# Mutations in a minibinder against a DUF4468 domain-containing protein

Target, from Macellibacteroides fermentans: MKYTLTFLTIVLMITSCNVENSKTNNIVDKFTWEVQLAGYDYEKLDEKGEIRLEDFILEFEKFPWIEQIESRNKIQEGCSPSLFVNDHKSSTCLWVSMTGDKKEYVYLIGYVYKKTVKDYYGPGNPKEINWVEIYLTDDAELVKRCYNLFFHRETAKLVKRLKKLEMYGEAESLQQ

Starting 64-residue minibinder: MKDYRRILFRFKNEKGEPKEVILVVYKDGTVIVEAPTELDEDEVKKIEFFLKIHGLKLSKIINK

In silico complex, binder last:
Amino acid sequence: MKYTLTFLTIVLMITSCNVENSKTNNIVDKFTWEVQLAGYDYEKLDEKGEIRLEDFILEFEKFPWIEQIESRNKIQEGCSPSLFVNDHKSSTCLWVSMTGDKKEYVYLIGYVYKKTVKDYYGPGNPKEINWVEIYLTDDAELVKRCYNLFFHRETAKLVKRLKKLEMYGEAESLQQ
Amino acid sequence: MKDYRRILFRFKNEKGEPKEVILVVYKDGTVIVEAPTELDEDEVKKIEFFLKIHGLKLSKIINK
């Protein structure tokens, strides 16, 4: 027993460089983010690569939200400005968008997850799809708190907090 | 030709009534809305708002 464990430990130590992150409970952040600028076609995303919570919060704060929605209002085409964060471990996404104008604007928060819809396109035709629930808030601090929960993978707490907001609607996600 | 996606969209109208439509989204970003019942002006505005956020454009509404 002890000699067998010692042998396995040596093998695990050689390969455990990759496993150490999961054993220490310090999850390597496998979060990536994308940006949609005002006026982009709906499929166009600027892929920005990996990001950690602290850096995303800085990017959210410095993002020119008001200039972007005013630009969208001028051109009258393409998408609203949006930031997307993907959790590749759980295949989920939390995105934030803004609409309105500088006098009156609102954030939209989209939470994307895998869902089986039982009667998708008719009875007896279940499908697993990317589903989005879309919530409204005017509170940038709430948006940042939702991202804090998302990056820490506190899914139950995130959902509970989002459910307190006005839901705009829900749909199959346009993001694949 | 099938260069489109069918997207289920669920929302509540101003009276709090649940509504459901199918968005037929074409590659060029135009959308045909398939509705099981006639939509009022505010319901159409809500769908158009959803489409606008995603950079999509309402083409027409078909009642089914």

The binder's first strand pairs with the target's strand at Glu170 and Glu172, while its helix lies against target Thr99, Leu108, Ile134 and Tyr168. All structures and binding outcomes here are predicted, not measured.

Each candidate is built on the parent, the best design so far. Residues belong to the binder unless assigned to the target.

## 1. R6P/L8I

As a result of R6P/L8I, predicted affinity increases. Arg6 only grazes the target, whereas Pro6 rests against target Tyr121 and makes a backbone hydrogen bond to it. Ile8 keeps leucine's contact with target Trp131 and adds Tyr120 and Tyr121. Fuller coverage of these aromatic rings probably helps. Both mutations carry forward.

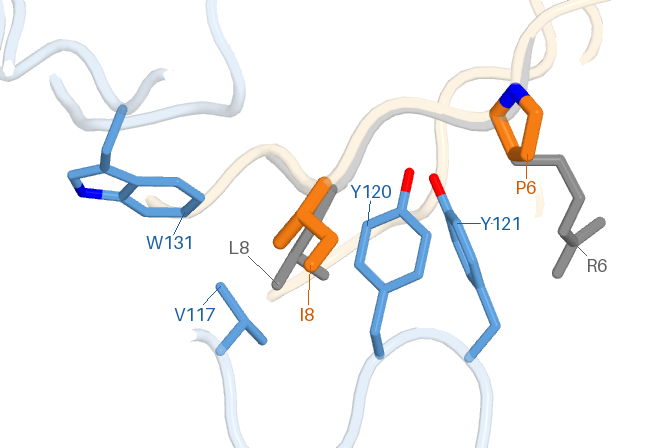
R6P/L8I near target Tyr120, Tyr121 and Trp131, with old side chains gray, new ones orange and target residues blue. Here and below, any dashes link polar atoms that lie close in one sampled model; a bond that most other predictions lack is treated as absent in the text.

## 2. F9H/F50Y/I53V

The F9H/F50Y/I53V variant is predicted to bind far more tightly than the parent. His9 trades phenylalanine's contact with target Ala171 for packing and a hydrogen bond with target Tyr168. Tyr50 makes a similar switch while retaining target Ile134, and Val53 adds target Thr99 to its Leu108 contact. Closer engagement of that tyrosine may explain the gain, though no mutation is isolated. All three carry forward.

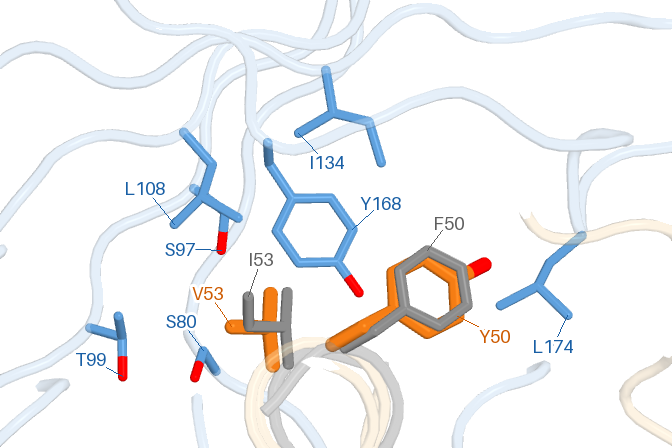
F50Y/I53V near target Thr99, Leu108, Ile134 and Tyr168.

## 3. R10H/K12H/F49R

With R10H/K12H/F49R, the candidate falls far below the parent in predicted binding. His10 retains arginine's packing and strand pairing, and position 12 stays peripheral. Phe49 covers target Thr99, Leu108, Leu136 and Tyr168, but Arg49 merely brushes the last, and His9 loses its hydrogen bond. A charged side chain probably suits this largely nonpolar patch poorly.

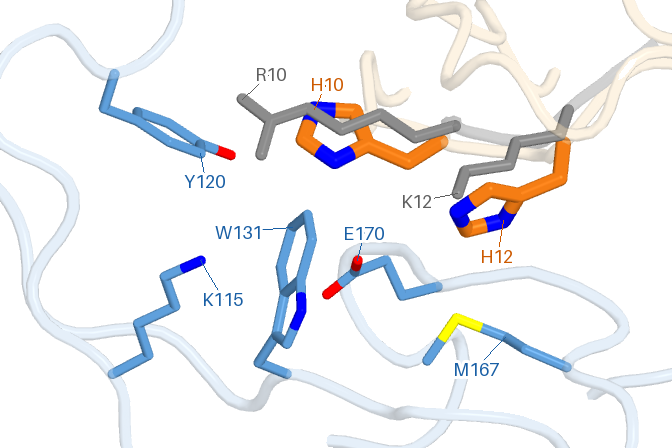
R10H/K12H near target Lys115, Trp131, Met167 and Glu170.

## 4. Y26H/G55F

For Y26H/G55F, predicted binding worsens sharply. No reliable complex emerges, so the new contacts are unknown. In the parent, Tyr26 makes a backbone hydrogen bond to target Tyr42, and Gly55 skims target Gly78 and Cys79. A phenyl ring may crowd that loop.

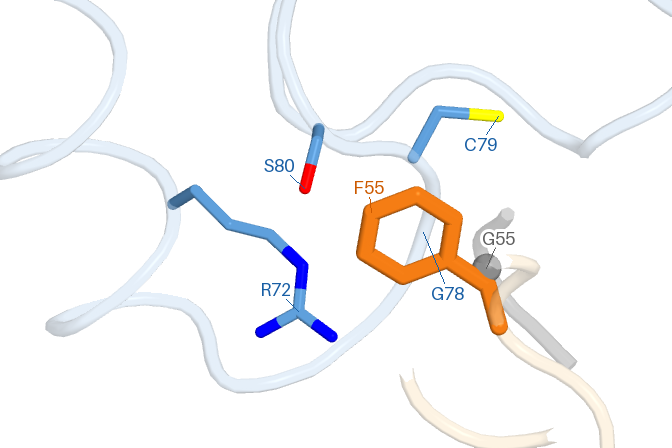
G55F near target Gly78, Cys79 and Ser80.

## 5. R5K/I8K/F49R

R5K/I8K/F49R greatly decreases predicted affinity. Lys5 keeps the salt bridge to target Glu172 but lacks arginine's hydrogen bonds to the target backbone at Ser173 and Leu174. Lys8 loses target Tyr120. Arg49 hydrogen-bonds to target Thr99 yet gives up both leucines that phenylalanine covers. Any of these losses could contribute.

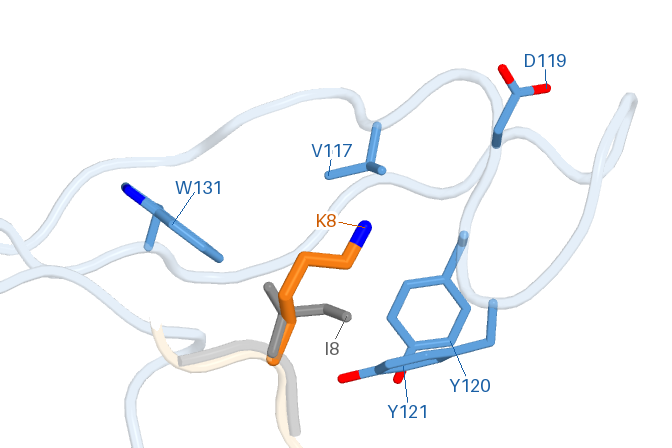
I8K near target Tyr120, Tyr121 and Trp131.

## 6. K19I/K52R

The modelled complex with K19I/K52R is tighter than the parent's. Neither residue at position 19 holds a lasting target contact. Lys52 makes only glancing contacts, whereas Arg52 hydrogen-bonds to target Asn73 and Thr99. Its guanidinium group, with several donors, plausibly offsets repulsion from nearby target Arg72. Both mutations carry forward.

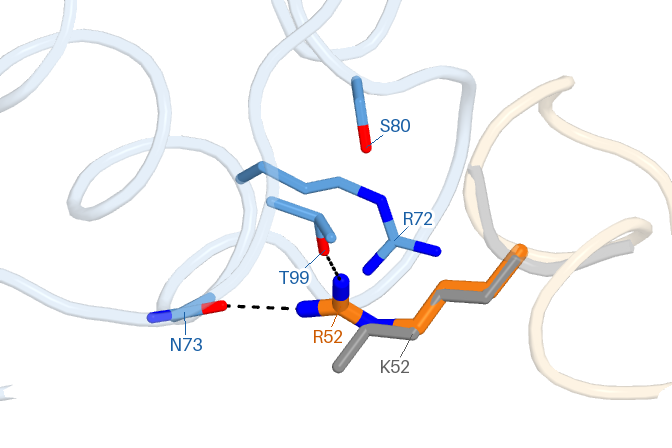
K52R near target Arg72, Asn73 and Thr99.

## 7. K27R/H54Y

K27R/H54Y underperforms the parent by a wide margin in predicted binding. Position 27 loses its already faint contacts. Tyr54 retains target Leu174 but leaves Trp95 for Tyr42 and Gln175, and His9 parts from target Tyr168. The larger ring may shift the helix.

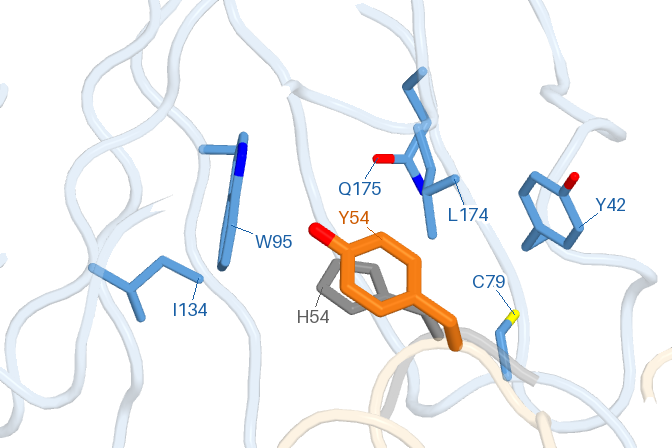
H54Y near target Tyr42, Trp95, Leu174 and Gln175.

## 8. R10F/I22A

Predicted binding is much weaker with R10F/I22A. Phe10 preserves arginine's packing and removes a like-charge approach to target Lys115. However, Ala22 cannot reach target Tyr121 as isoleucine does, and Ile8 loses target Trp131. Thinner coverage of these rings may outweigh any electrostatic relief.

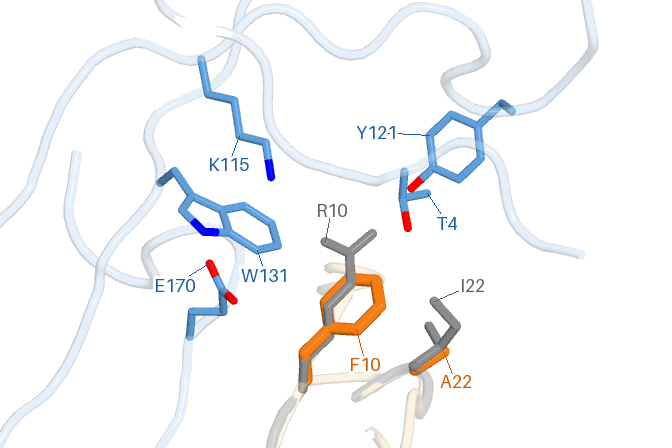
R10F/I22A near target Lys115, Tyr121 and Trp131.

## 9. I7F/K27F/Y50V

As a result of I7F/K27F/Y50V, predicted affinity decreases. Phe7 and Phe27 add backbone hydrogen bonds to target Tyr121 and Tyr42, respectively. The shorter Val50 keeps target Tyr168 but loses Ile134, and Arg5 loses its bonds to the target backbone. These losses appear to dominate.

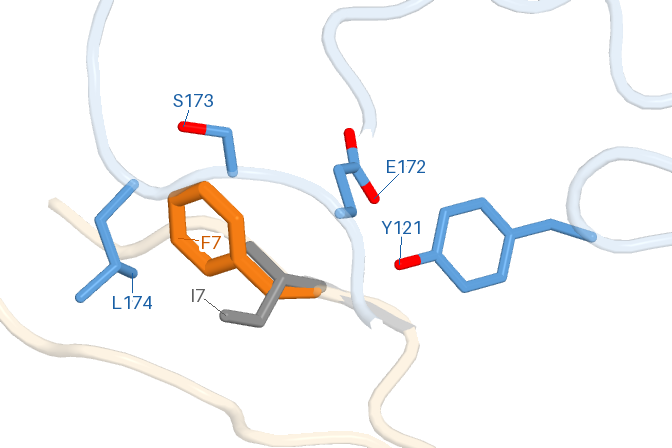
I7F near target Tyr121, Glu172, Ser173 and Leu174.

## 10. I7R/F11G/K27R

The I7R/F11G/K27R variant is expected to bind far less tightly than the parent. Its placement is too uncertain to assign contacts. Arginine puts a charge where Ile7 meets target Leu174, and glycine may destabilize the first strand, although Phe11 itself scarcely contacts the target.

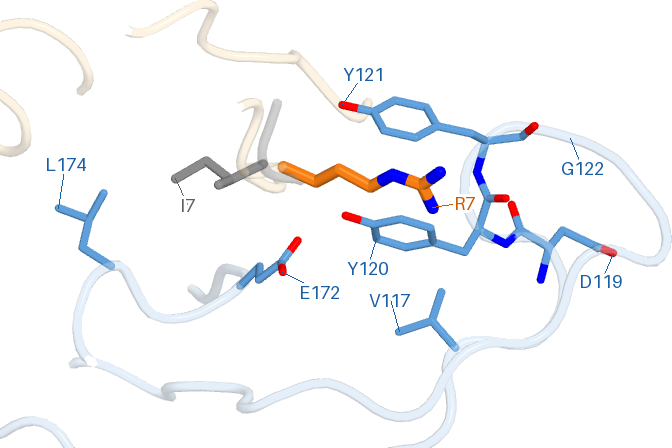
I7R near target Tyr121, Glu172 and Leu174, with the variant overlaid on the parent's pose.

## 11. I8L/H9F

I8L/H9F trails the parent in predicted binding. Leu8 keeps isoleucine's contacts and adds a backbone hydrogen bond to target Tyr121. Phe9 retains target Ala171 but loses Tyr168, to which its ring cannot offer histidine's hydrogen bond. Position 9 is the likelier cause.

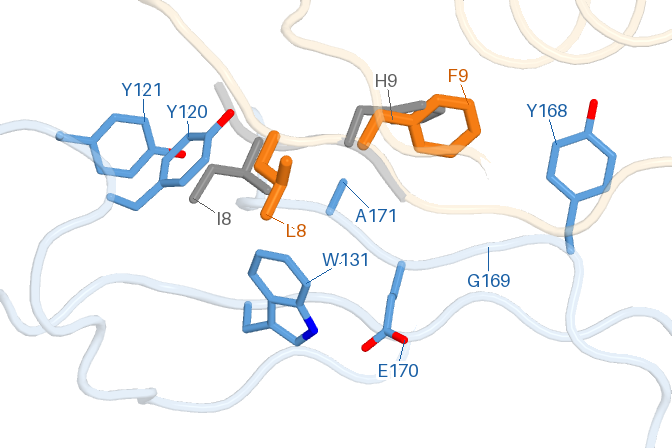
I8L/H9F near target Tyr120, Trp131, Tyr168 and Ala171.

## 12. R5Y/I47E/R52P

For R5Y/I47E/R52P, predicted binding deteriorates greatly. The model finds no dependable arrangement. Tyr5 cannot form arginine's salt bridge with target Glu172, and Pro52 removes hydrogen-bond donors and may distort the helix. Glu47 adds charge at a position marginally touching target Tyr168.

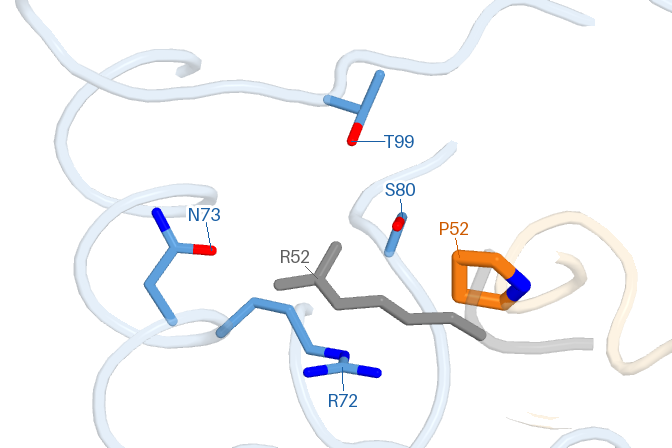
R52P near target Arg72, Asn73 and Thr99.

## 13. I8F/V53M

I8F/V53M lowers predicted affinity substantially. Phe8 adds target Tyr121 to isoleucine's contacts, and Met53 exchanges valine's contact with target Thr99 for Trp95. Meanwhile, Arg10 loses target Trp131 and His54 loses target Trp95. The enlarged side chains may displace their neighbours.

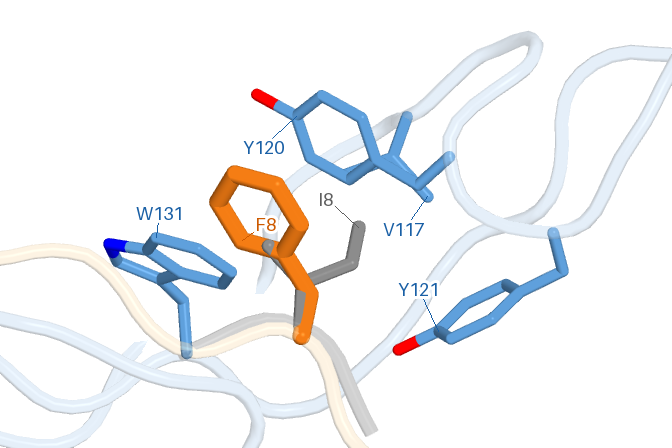
I8F near target Tyr120, Tyr121 and Trp131.

## 14. I22V/Y50R

The modelled complex with I22V/Y50R is far weaker than the parent's. Both positions keep their partners: target Tyr121 for Val22, and target Ile134 and Tyr168 for Arg50. Yet His9 loses that last tyrosine, and Tyr26 its bond to target Tyr42. Charge beside the nonpolar isoleucine may unsettle the interface.

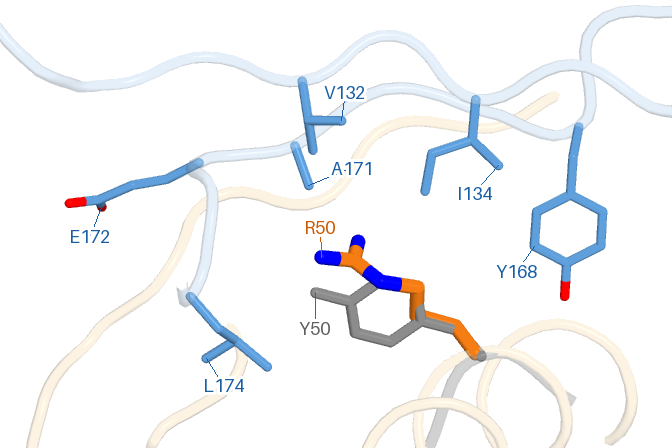
Y50R near target Ile134, Tyr168 and Ala171.

## 15. P6V/I8V/K46W

P6V/I8V/K46W falls well short of the parent in predicted binding. It yields no trustworthy complex, leaving the cause unresolved. The valines replace residues covering target Tyr120, Tyr121 and Trp131, while tryptophan adds bulk where Lys46 makes a backbone hydrogen bond to target Tyr168.

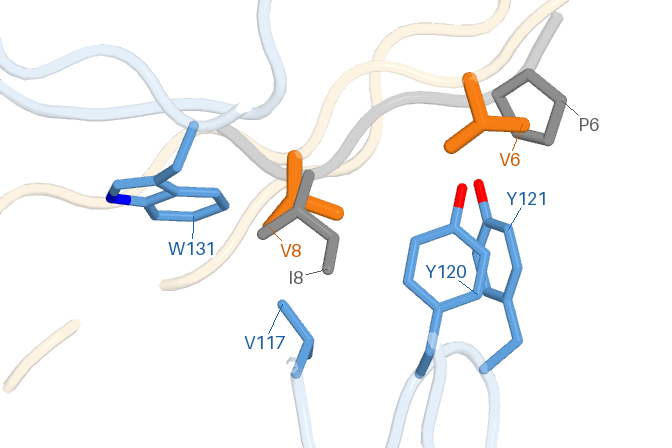
P6V/I8V near target Tyr120, Tyr121 and Trp131, with the variant superposed on the parent's pose.

## 16. F49I/Y50F/R52K

Predicted binding worsens greatly with F49I/Y50F/R52K. Of phenylalanine's four target partners, Ile49 retains only Tyr168. Phe50 exchanges that tyrosine for target Ala171, and His9 also loses it. Lys52 keeps the hydrogen bond to target Asn73 but not Thr99. Hydrophobicity alone seems insufficient at position 49.

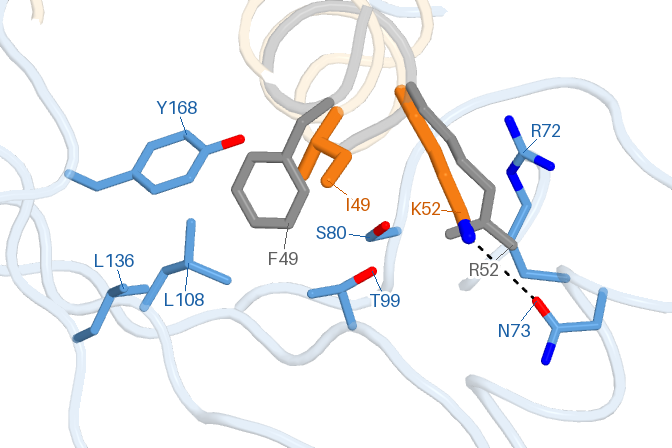
F49I/R52K near target Asn73, Thr99, Leu108, Leu136 and Tyr168.

## 17. I7L/V53L

With I7L/V53L, predicted affinity roughly holds. Leu7 reproduces isoleucine's contacts, and Leu53 keeps target Leu108 and the backbone bond to Ser80 while losing Thr99. These conservative changes appear tolerated, although the contacts do not explain why losing Arg5's salt bridge costs so little. The parent stays.

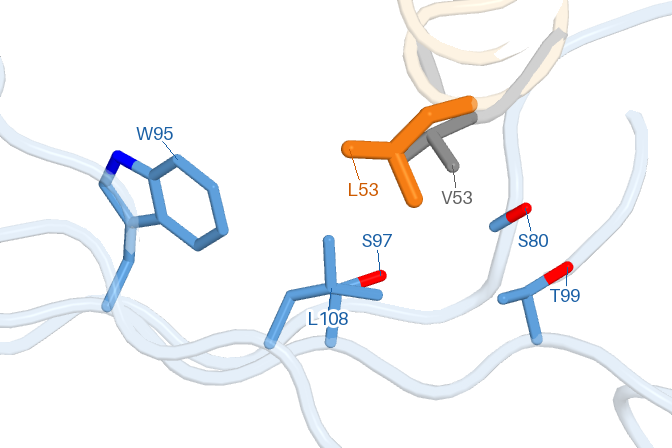
V53L near target Ser80, Thr99 and Leu108.

## 18. H9F/E17K

The H9F/E17K variant is expected to bind less tightly than the parent. Position 17 remains off the interface. Phe9 again lacks histidine's bond to target Tyr168, and Tyr50 also loses that ring. This second decline with H9F supports a role for histidine.

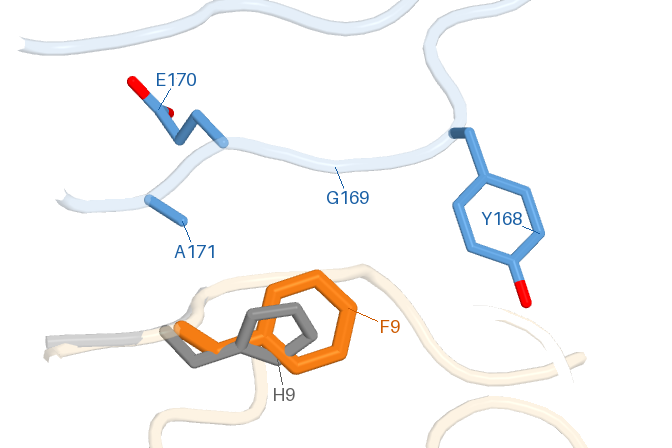
H9F near target Tyr168 and Ala171.

## 19. I8K/F11L

I8K/F11L underperforms the parent in predicted binding. Lys8 keeps the strand pairing and target Trp131 but moves from target Tyr120 to Tyr121, and position 11 stays peripheral. These small shifts do not clearly explain the decline; charge among the aromatic rings may contribute.

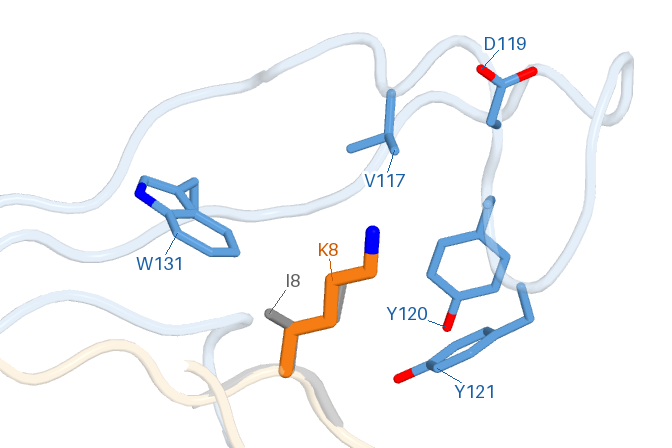
I8K near target Tyr120, Tyr121 and Trp131.

## Final design and target preferences

Candidate 6 is the best overall, carrying R6P/L8I/F9H/K19I/F50Y/K52R/I53V. It is predicted to bind far better than the starting design, with a confidently modelled interface.

Final sequence: MKDYRPIIHRFKNEKGEPIEVILVVYKDGTVIVEAPTELDEDEVKKIEFYLRVHGLKLSKIINK

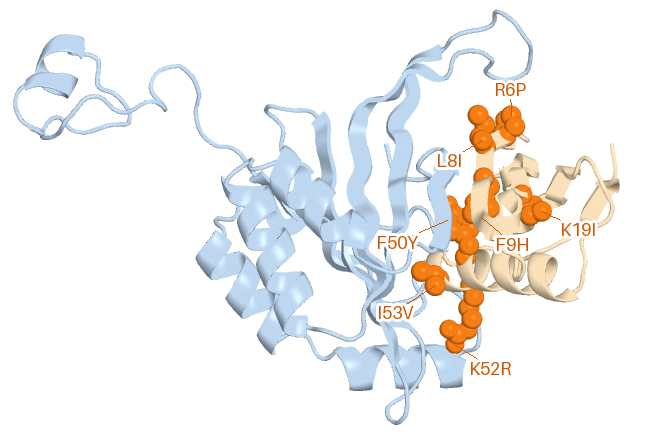
The final complex, with the target pale blue, the binder pale orange and side chains differing from the start as orange spheres.

The predictions favor a first strand paired through positions 8 and 10 with target Glu172 and Glu170, with Arg5 supplying a salt bridge and hydrogen bonds. Pro6, Ile8 and Ile22 give nonpolar cover to target Tyr120, Tyr121 and Trp131. Position 7 accepts isoleucine or leucine, and position 9 favors histidine, which can hydrogen-bond to target Tyr168.

On the helix, they favor aromatic Phe49 and Tyr50 over target Leu108, Ile134, Leu136 and Tyr168, and Arg52 donating hydrogen bonds to target Asn73 and Thr99. Valine or leucine suits position 53, and histidine suits 54, beside target Trp95.

The predictions disfavor charge at positions 7, 8, 49 and 50, smaller side chains at 22, 49 and 50, added bulk at 54 and 55, and proline in the helix. Because every candidate combines mutations, these single-position preferences remain inferences.